# Shaping a nanobody against a Noviherbaspirillum phosphatase-like domain

The starting design is a 120-residue nanobody directed at the beta-lactamase hydrolase-like protein phosphatase-like domain-containing protein of Noviherbaspirillum, of which the sequence here may be a single domain.

Target: MTATVTPIDDKFCVAPQLRPEELADIARMGFRSVINNRPDGEGGAEQPQNALLESAASAAGIAYAYLPVNPRAIDQEAVDRMRKLVETLPTPILAFCRSGARSTALYRLAMEQAKGGQADV

Starting nanobody: EVQLVESGGGLVQAGGSLRLSCAASGFTISTQHMYWYRQAPGKEREWVAAIFGEGLKLYADSVKGRFTISRDNSKNTVYLQMNSLKPEDTAVYYCNVRVPLYGIPDEQYWGQGTQVTVSS

The predicted pose of the binder on its target:
């Protein structure tokens, strides 16, 4: 296994940039879904394209979602889309971006929104 | 019927060790996603460790480096080895499985819990 994963809670982990050849290992590790939070082109030519990662996930039997987010401009739309993905994708979920930090922040904002909406505080 | 039975809890001095067991029946644990949680008095239940697939082991930050999850498929049992215990580890520890059984997705099954008390 070459992917480094960091758990955020019992159903969601984050990782730095994944490569297509790692998706089979991700499936074998037990993840059922992958979320790509890194816009195509952000890391230049060395960054794998989203389409290649999606194809590799499909070949490995993993659900896959592309939710690109600019780390300096996380808006309410991105938070809403993340919340919906987390609520609907099979768990456990592995989300990635360049370092995992953006995916972590986005997840935490999405989960805070869900609690606030349920609690009426 | 799916059942999980935790054992191995007790009173231990800070710095000590305990090994918890979770015996499963009604399903085979091999490839299932198995979890340990704990709940201290007055606090919400929190995730401690997980074992996925054929061996991915994940830990909450508060226990990383001190606790080790493992399983023995021949005994259908999951373990939590707890070393360097702190008073903050005092809690009821619960075993959990989170995978569809009999076609019901995302269903969780819980054990009754085992008390761990760490004295200072």
């Amino acid at each position: 296994m070459t992917a480094t994963v960091t758990p955020i809670d019992d159903k969601f982990c984050v990782a730095p940039q994944l490569r297509p050849e790692e998706l089979a290992d991700i499936a074998r590790m037990g993840f059922r879904s992958v979320i790509n939070n890194r816009p195509d082109g952000e890391g230049g030519a060395e960054q794998p394209q989203n389409a290649l990662l999606e194809s590799a996930a499909s070949a490995a039997g993993i659900a896959y979602a592309y939710l690109p987010v600019n780390p300096r401009a996380i808006d309410q739309e991105a938070v809403d889309r993340m919340r919906k993905l987390v609520e609907t994708l099979p768990t456990p979920i592995l989300a990635f971006c360049r370092s995992g930090a953006r995916s972590t922040a986005l997840y935490r904002l999405a989960m805070e929104q869900a609690k606030g909406g349920q609690a009426d505080v | 019927e799916v059942q999980l039975v935790e054992s191995g809890g007790g009173l231990v001095q800070a710095g000590g060790s305990l090994r918890l067991s979770c015996a499963a029946s009604g399903f085979t644990i091999s490839t299932q996603h198995m979890y340990w949680y704990r709940q201290a008095p007055g606090k919400e239940r929190e995730w401690v460790a997980a074992i996925f697939g054929e061996g991915l082991k994940l830990y909450a930050d508060s226990v990383k480096g001190r606790f080790t999850i493992s399983r023995d498929n021949s005994k259908n049992t999951v373990y939590l080895q707890m070393n360097s215990l702190k008073p903050e580890d005092t809690a009821v520890y619960y075993c959990n499985v989170r995978v569809p059984l009999y076609g019901i997705p995302d269903e969780q099954y819980w054990g009754q819990g085992t008390q761990v008390t760490v004295s200072s």

All structures and binding outcomes here are computed predictions, not measurements. Numbering runs sequentially along each chain and follows no antibody scheme.

The nanobody sits largely on target loops. Its Y35, Y37, W47 and R98 surround target D10, with Y37 making a hydrogen bond and R98 a salt bridge. Binder H33 hydrogen-bonds to the backbone of target G30 and, like binder F52, rests against target P92. Binder L56 covers target M29 and F31, while binder L58 and P100 meet target P7 and R32 respectively. Each candidate alters the template, the best nanobody so far.

## Y35->D

Problem: Binder Y35, in CDR1, lies against target D10. What does aspartate do here?

Solution: It is predicted to weaken binding, and the template stays. The candidate has no reliable pose. Losing the ring probably removes useful packing, and the new negative charge may repel D10.

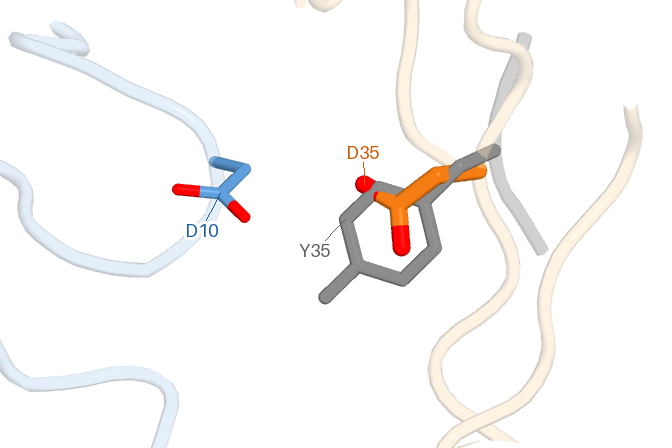
Y35->D is shown near target D10, with the old side chain gray, the new one orange and target residues blue. The close-ups each come from a single predicted structure, whose polar contacts are dashed; a bond that most other predictions lack is treated as absent in the text.

## L56->F

Problem: Binder L56, in CDR2, touches target M29 and F31. How does phenylalanine compare?

Solution: The change is predicted to strengthen binding, and F56 enters the template. It meets the same residues, while binder H33 gains a hydrogen bond to target R32. A broad ring plausibly covers the nonpolar methionine and phenylalanine better than leucine does.

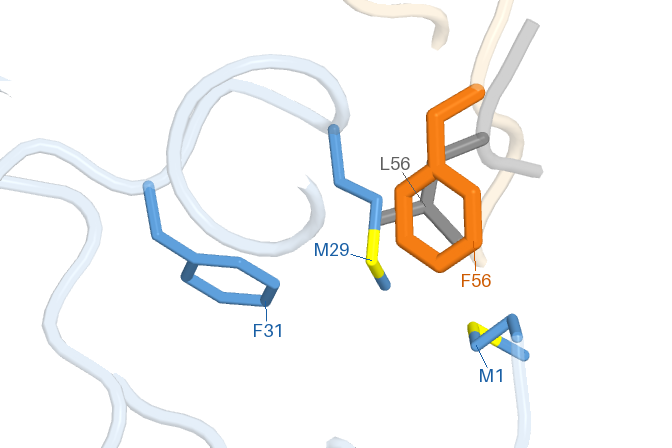
L56->F is shown with target M1, M29 and F31.

## Y35->K

Problem: Binder Y35 now only grazes target D10. What follows from placing a positive lysine near that acid?

Solution: Predicted binding weakens sharply, so Y35 remains. No dependable pose emerges. A nearby opposite charge does not guarantee a salt bridge, and flexible lysine may fill the ring's space poorly.

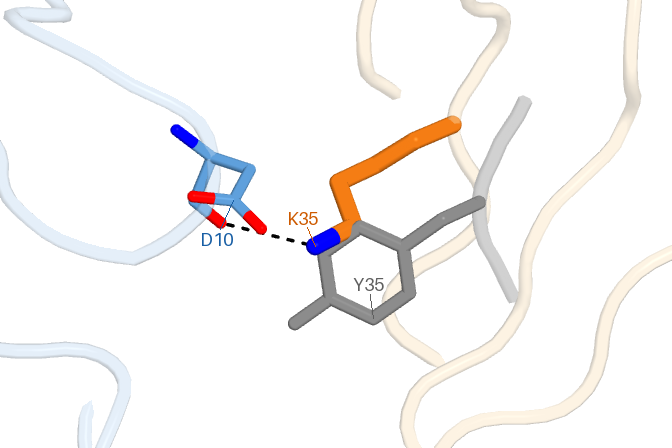
Y35->K is shown beside target D10.

## H33->E

Problem: Binder H33, in CDR1, hydrogen-bonds to target R32 and the G30 backbone, and touches P92. How does glutamate fare?

Solution: This candidate is predicted to weaken binding greatly and is dropped. Its placement is uncertain. Glutamate could in principle pair with R32, but it lacks histidine's flat ring and ability to donate a hydrogen bond, either of which may matter here.

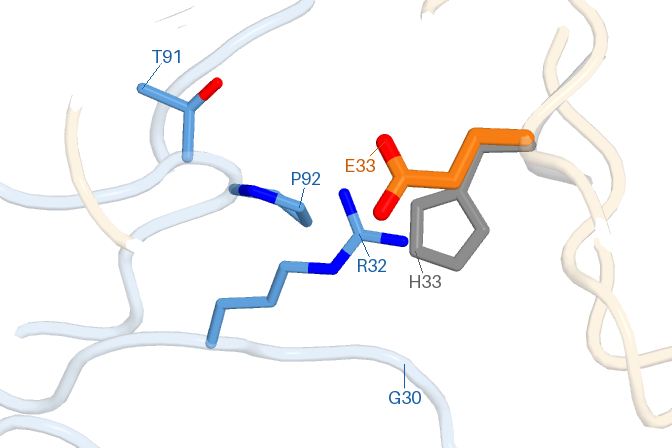
H33->E is laid onto the template's pose beside target G30, R32, T91 and P92.

## L58->D and I104->L

Problem: Binder L58, in CDR2, brushes target V5 and C13, while I104, in CDR3, has no lasting contact. What happens with aspartate at 58 and leucine at 104?

Solution: Together they are predicted to weaken binding severely, and neither is kept. The complex cannot be modelled with confidence. A charge beside nonpolar target residues is a plausible cause, but the two effects cannot be separated.

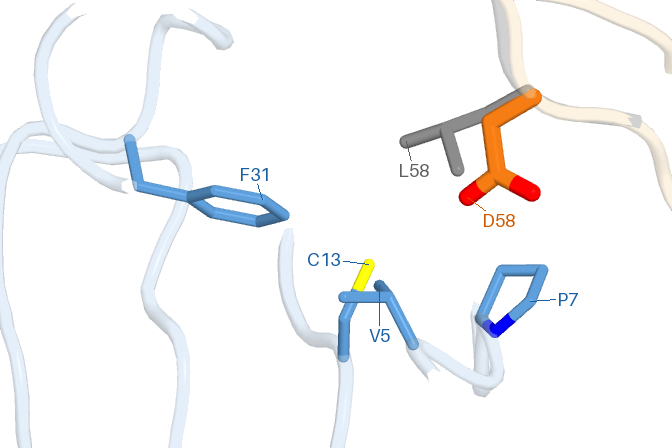
L58->D is laid onto the template's pose near target V5, P7, C13 and F31.

## D106->Q

Problem: Binder D106, in CDR3, forms a salt bridge with target R32. What is the effect of glutamine?

Solution: A large weakening of binding is predicted, so D106 stays. The candidate finds no trustworthy pose. Neutral glutamine can hydrogen-bond but cannot balance arginine's charge, which suggests that the ion pair helps anchor CDR3.

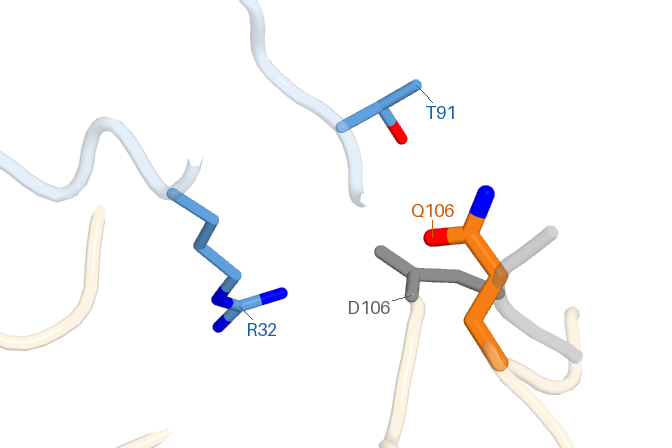
D106->Q is laid onto the template's pose near target R32 and T91.

## F56->K

Problem: Binder F56 rests on target M29 and F31. How does lysine behave there?

Solution: Lysine is predicted to weaken binding greatly, and the template keeps F56. No clear binding position emerges. The likely problem is a charged tip where a ring had shielded a hydrophobic patch.

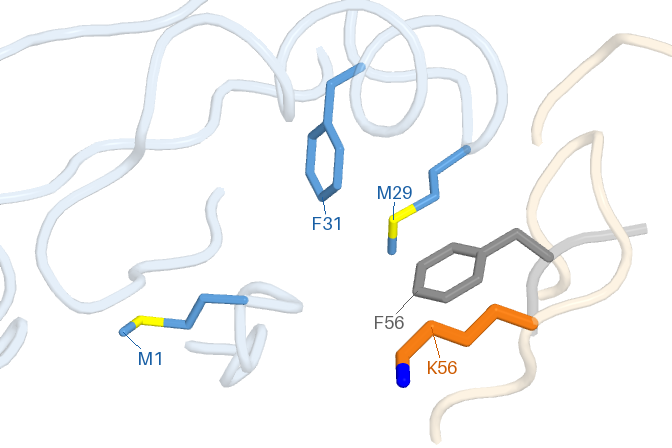
F56->K is shown with target M1, M29 and F31.

## H33->F and E54->L

Problem: Binder H33 engages target G30, R32 and P92, and E54, in CDR2, leans on target R28. What do phenylalanine at 33 and leucine at 54 bring?

Solution: Modelled binding weakens steeply, and both are discarded. The pose is unresolved. Phenylalanine cannot make histidine's hydrogen bonds, and leucine removes a negative charge beside R28, so either or both could be responsible.

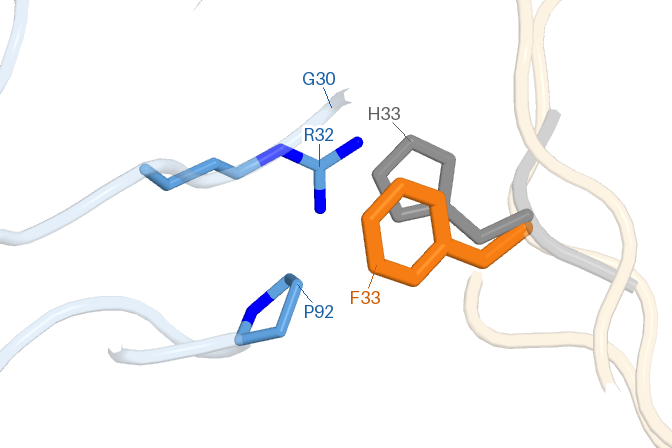
H33->F is laid onto the template's pose beside target G30, R32 and P92.

## F52->W

Problem: Binder F52, in CDR2, contacts target G30 and P92. What does the larger tryptophan do?

Solution: It is predicted to strengthen binding greatly, and W52 joins the template. It retains those contacts and also reaches target C13 and F31. The fused rings appear to span a mostly nonpolar surface that phenylalanine only partly covers.

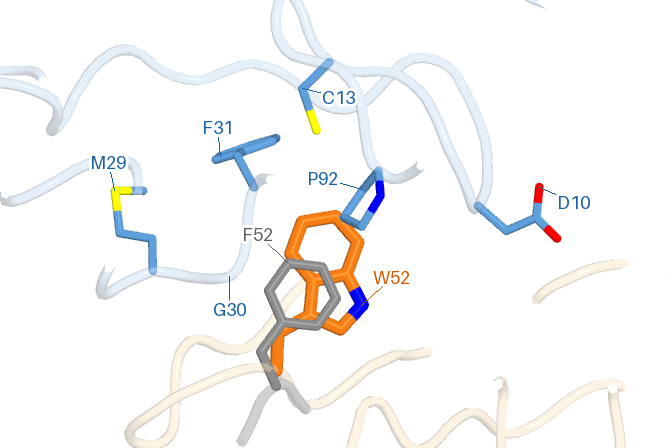
F52->W is shown among target D10, C13, M29, G30, F31 and P92.

## L58->P and V99->I

Problem: Binder L58 now sits against target P7 and C13, while V99, in CDR3, makes no consistent contact. How do proline at 58 and isoleucine at 99 fare?

Solution: The pair is predicted to strengthen binding, and both carry forward. P58 touches only P7, and I99 still has no regular partner. Binder H33 loses its hydrogen bond to target R32, W47 its contact with target P7, and W52 its contact with target G30. These contacts do not explain the gain. A stiffer backbone or better internal packing might, but neither change can be credited alone.

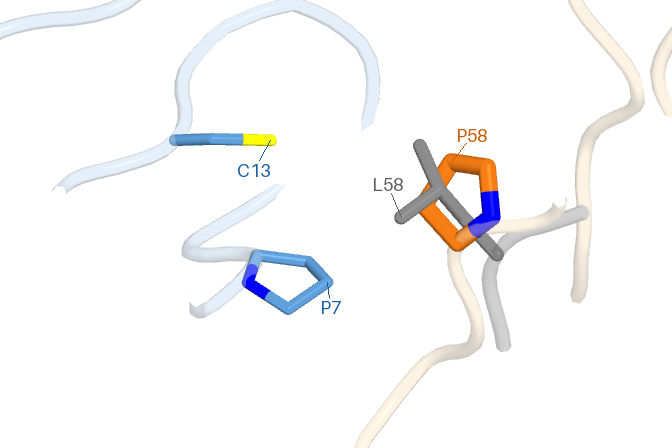
L58->P is shown with target P7 and C13.

## W52->Y

Problem: Binder W52 covers target C13, F31 and P92. How does tyrosine compare?

Solution: Binding is predicted to weaken markedly, so W52 stays. Y52 touches target M29, G30, F31 and P92 but misses C13, and binder E54 loses a backbone-to-backbone hydrogen bond with target R28. Tryptophan's reach and shape seem to matter more than how many residues are touched.

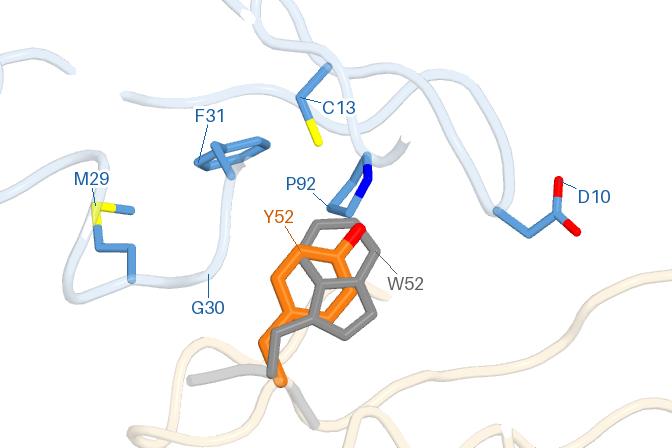
W52->Y is shown among target D10, C13, M29, G30, F31 and P92.

## Y35->H and W52->F

Problem: Binder Y35 meets target D10, and W52 meets target C13, F31 and P92. What results from histidine at 35 and phenylalanine at 52?

Solution: This candidate is predicted to weaken binding greatly and is set aside. H35 still touches D10, but F52 keeps only P92. Reversing the earlier gain at 52 probably contributes, while histidine's share is unknown.

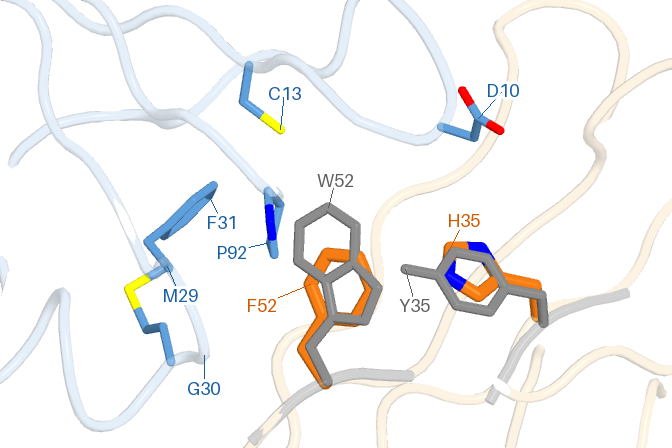
W52->F and Y35->H are shown with target D10, C13, M29, G30, F31 and P92.

## Y35->R and G53->E

Problem: Binder Y35 adjoins target D10, and G53, in CDR2, skims target R28, M29 and G30. What happens with arginine at 35 and glutamate at 53?

Solution: Predicted binding weakens drastically, leaving the template as it is. No credible pose appears, although each new charge has an opposite one nearby. Arginine may substitute poorly for the ring, or glutamate may crowd a spot that suits glycine.

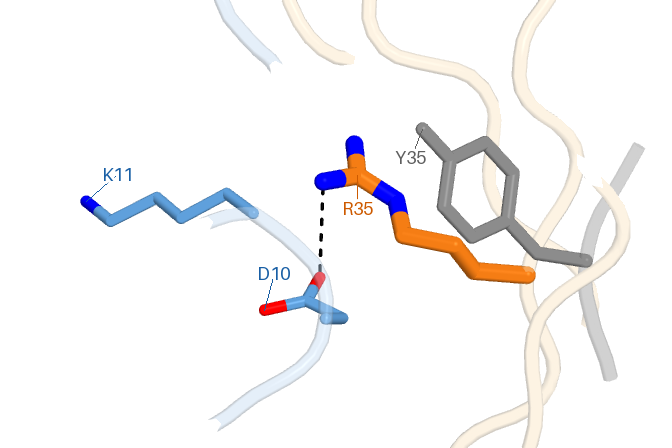
Y35->R is shown near target D10 and K11.

## I104->P

Problem: Binder I104 has no persistent contact with the target. What does proline do to binding?

Solution: It is predicted to leave binding about the same, and the template retains I104. P104 likewise forms no stable contact. This position probably contributes little to the interface, and the loop seems to accept proline's restricted backbone.

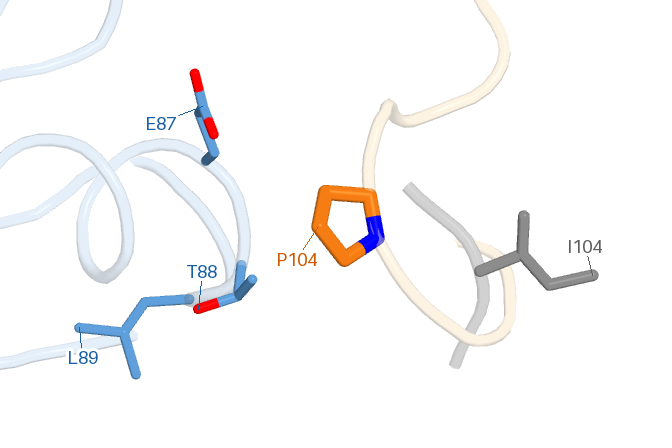
I104->P is shown near target E87, T88 and L89, with the old binder laid onto the new pose.

## Y35->L

Problem: Binder Y35 rests against target D10. How does nonpolar leucine perform?

Solution: Leucine is predicted to weaken binding sharply and is not adopted. L35 scarcely reaches D10, although binder W47 regains contact with target P7. Hydrophobicity alone appears insufficient, which, with the aspartate and lysine results, points to tyrosine's length, flat ring or hydroxyl.

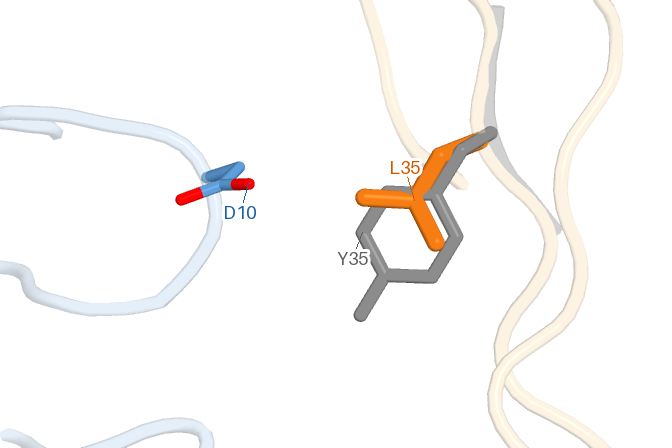
Y35->L is shown beside target D10.

## Y35->S and Y59->F

Problem: Binder Y35 contacts target D10, and Y59, in CDR2, lightly brushes target P7. What comes of serine at 35 and phenylalanine at 59?

Solution: The prediction is much weaker binding, and neither change is kept. S35 makes only faint contact with D10, while F59 brushes P7 as before. Losing the ring at 35 fits the earlier results, though an effect from 59 cannot be excluded.

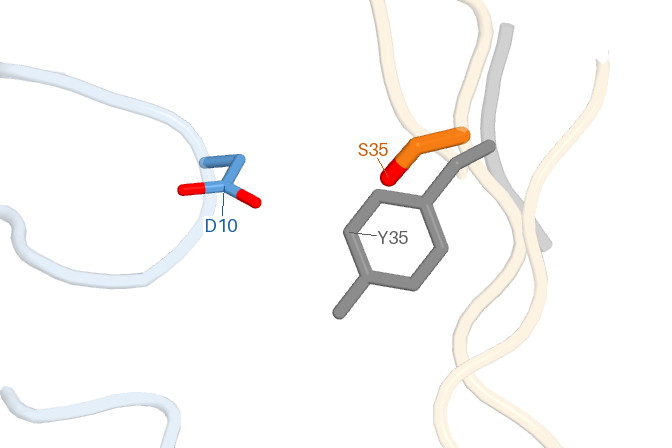
Y35->S is shown beside target D10.

## The final design and what the target wants

The best design carries L56->F, F52->W, L58->P and V99->I. Its interface is modelled confidently, and it is predicted to bind far more strongly than the start.

Final nanobody: EVQLVESGGGLVQAGGSLRLSCAASGFTISTQHMYWYRQAPGKEREWVAAIWGEGFKPYADSVKGRFTISRDNSKNTVYLQMNSLKPEDTAVYYCNVRIPLYGIPDEQYWGQGTQVTVSS

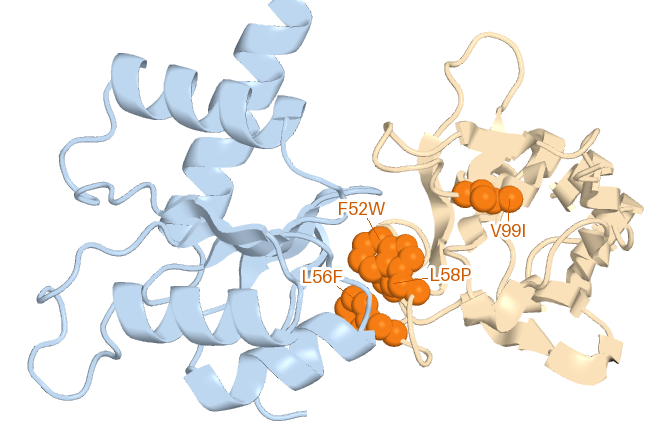
The whole final complex shows the target in pale blue and the binder in pale orange, with side chains that differ from the start as orange spheres.

The predictions favor large aromatic side chains in CDR2 over the target's nonpolar patch: tryptophan at 52 against C13, F31 and P92, and phenylalanine at 56 against V5, M29 and F31. Binder P58, beside target P7, is favored together with I99.

Around that patch, they favor keeping the polar anchors. Target D10 is held by binder Y35, Y37 and W47 and the positive R98. Target R32 pairs with the negative binder D106. Binder H33 hydrogen-bonds to the target's G30 backbone, and the backbone of binder E54 to that of target R28.

They disfavor smaller rings at 52, lysine at 56, glutamate at 33, loss of the charge at 106 and replacement of Y35, even by a charge complementary to D10. Phenylalanine at 33, glutamate at 53, leucine at 54 and aspartate at 58 are suspect, though each appears only alongside another change.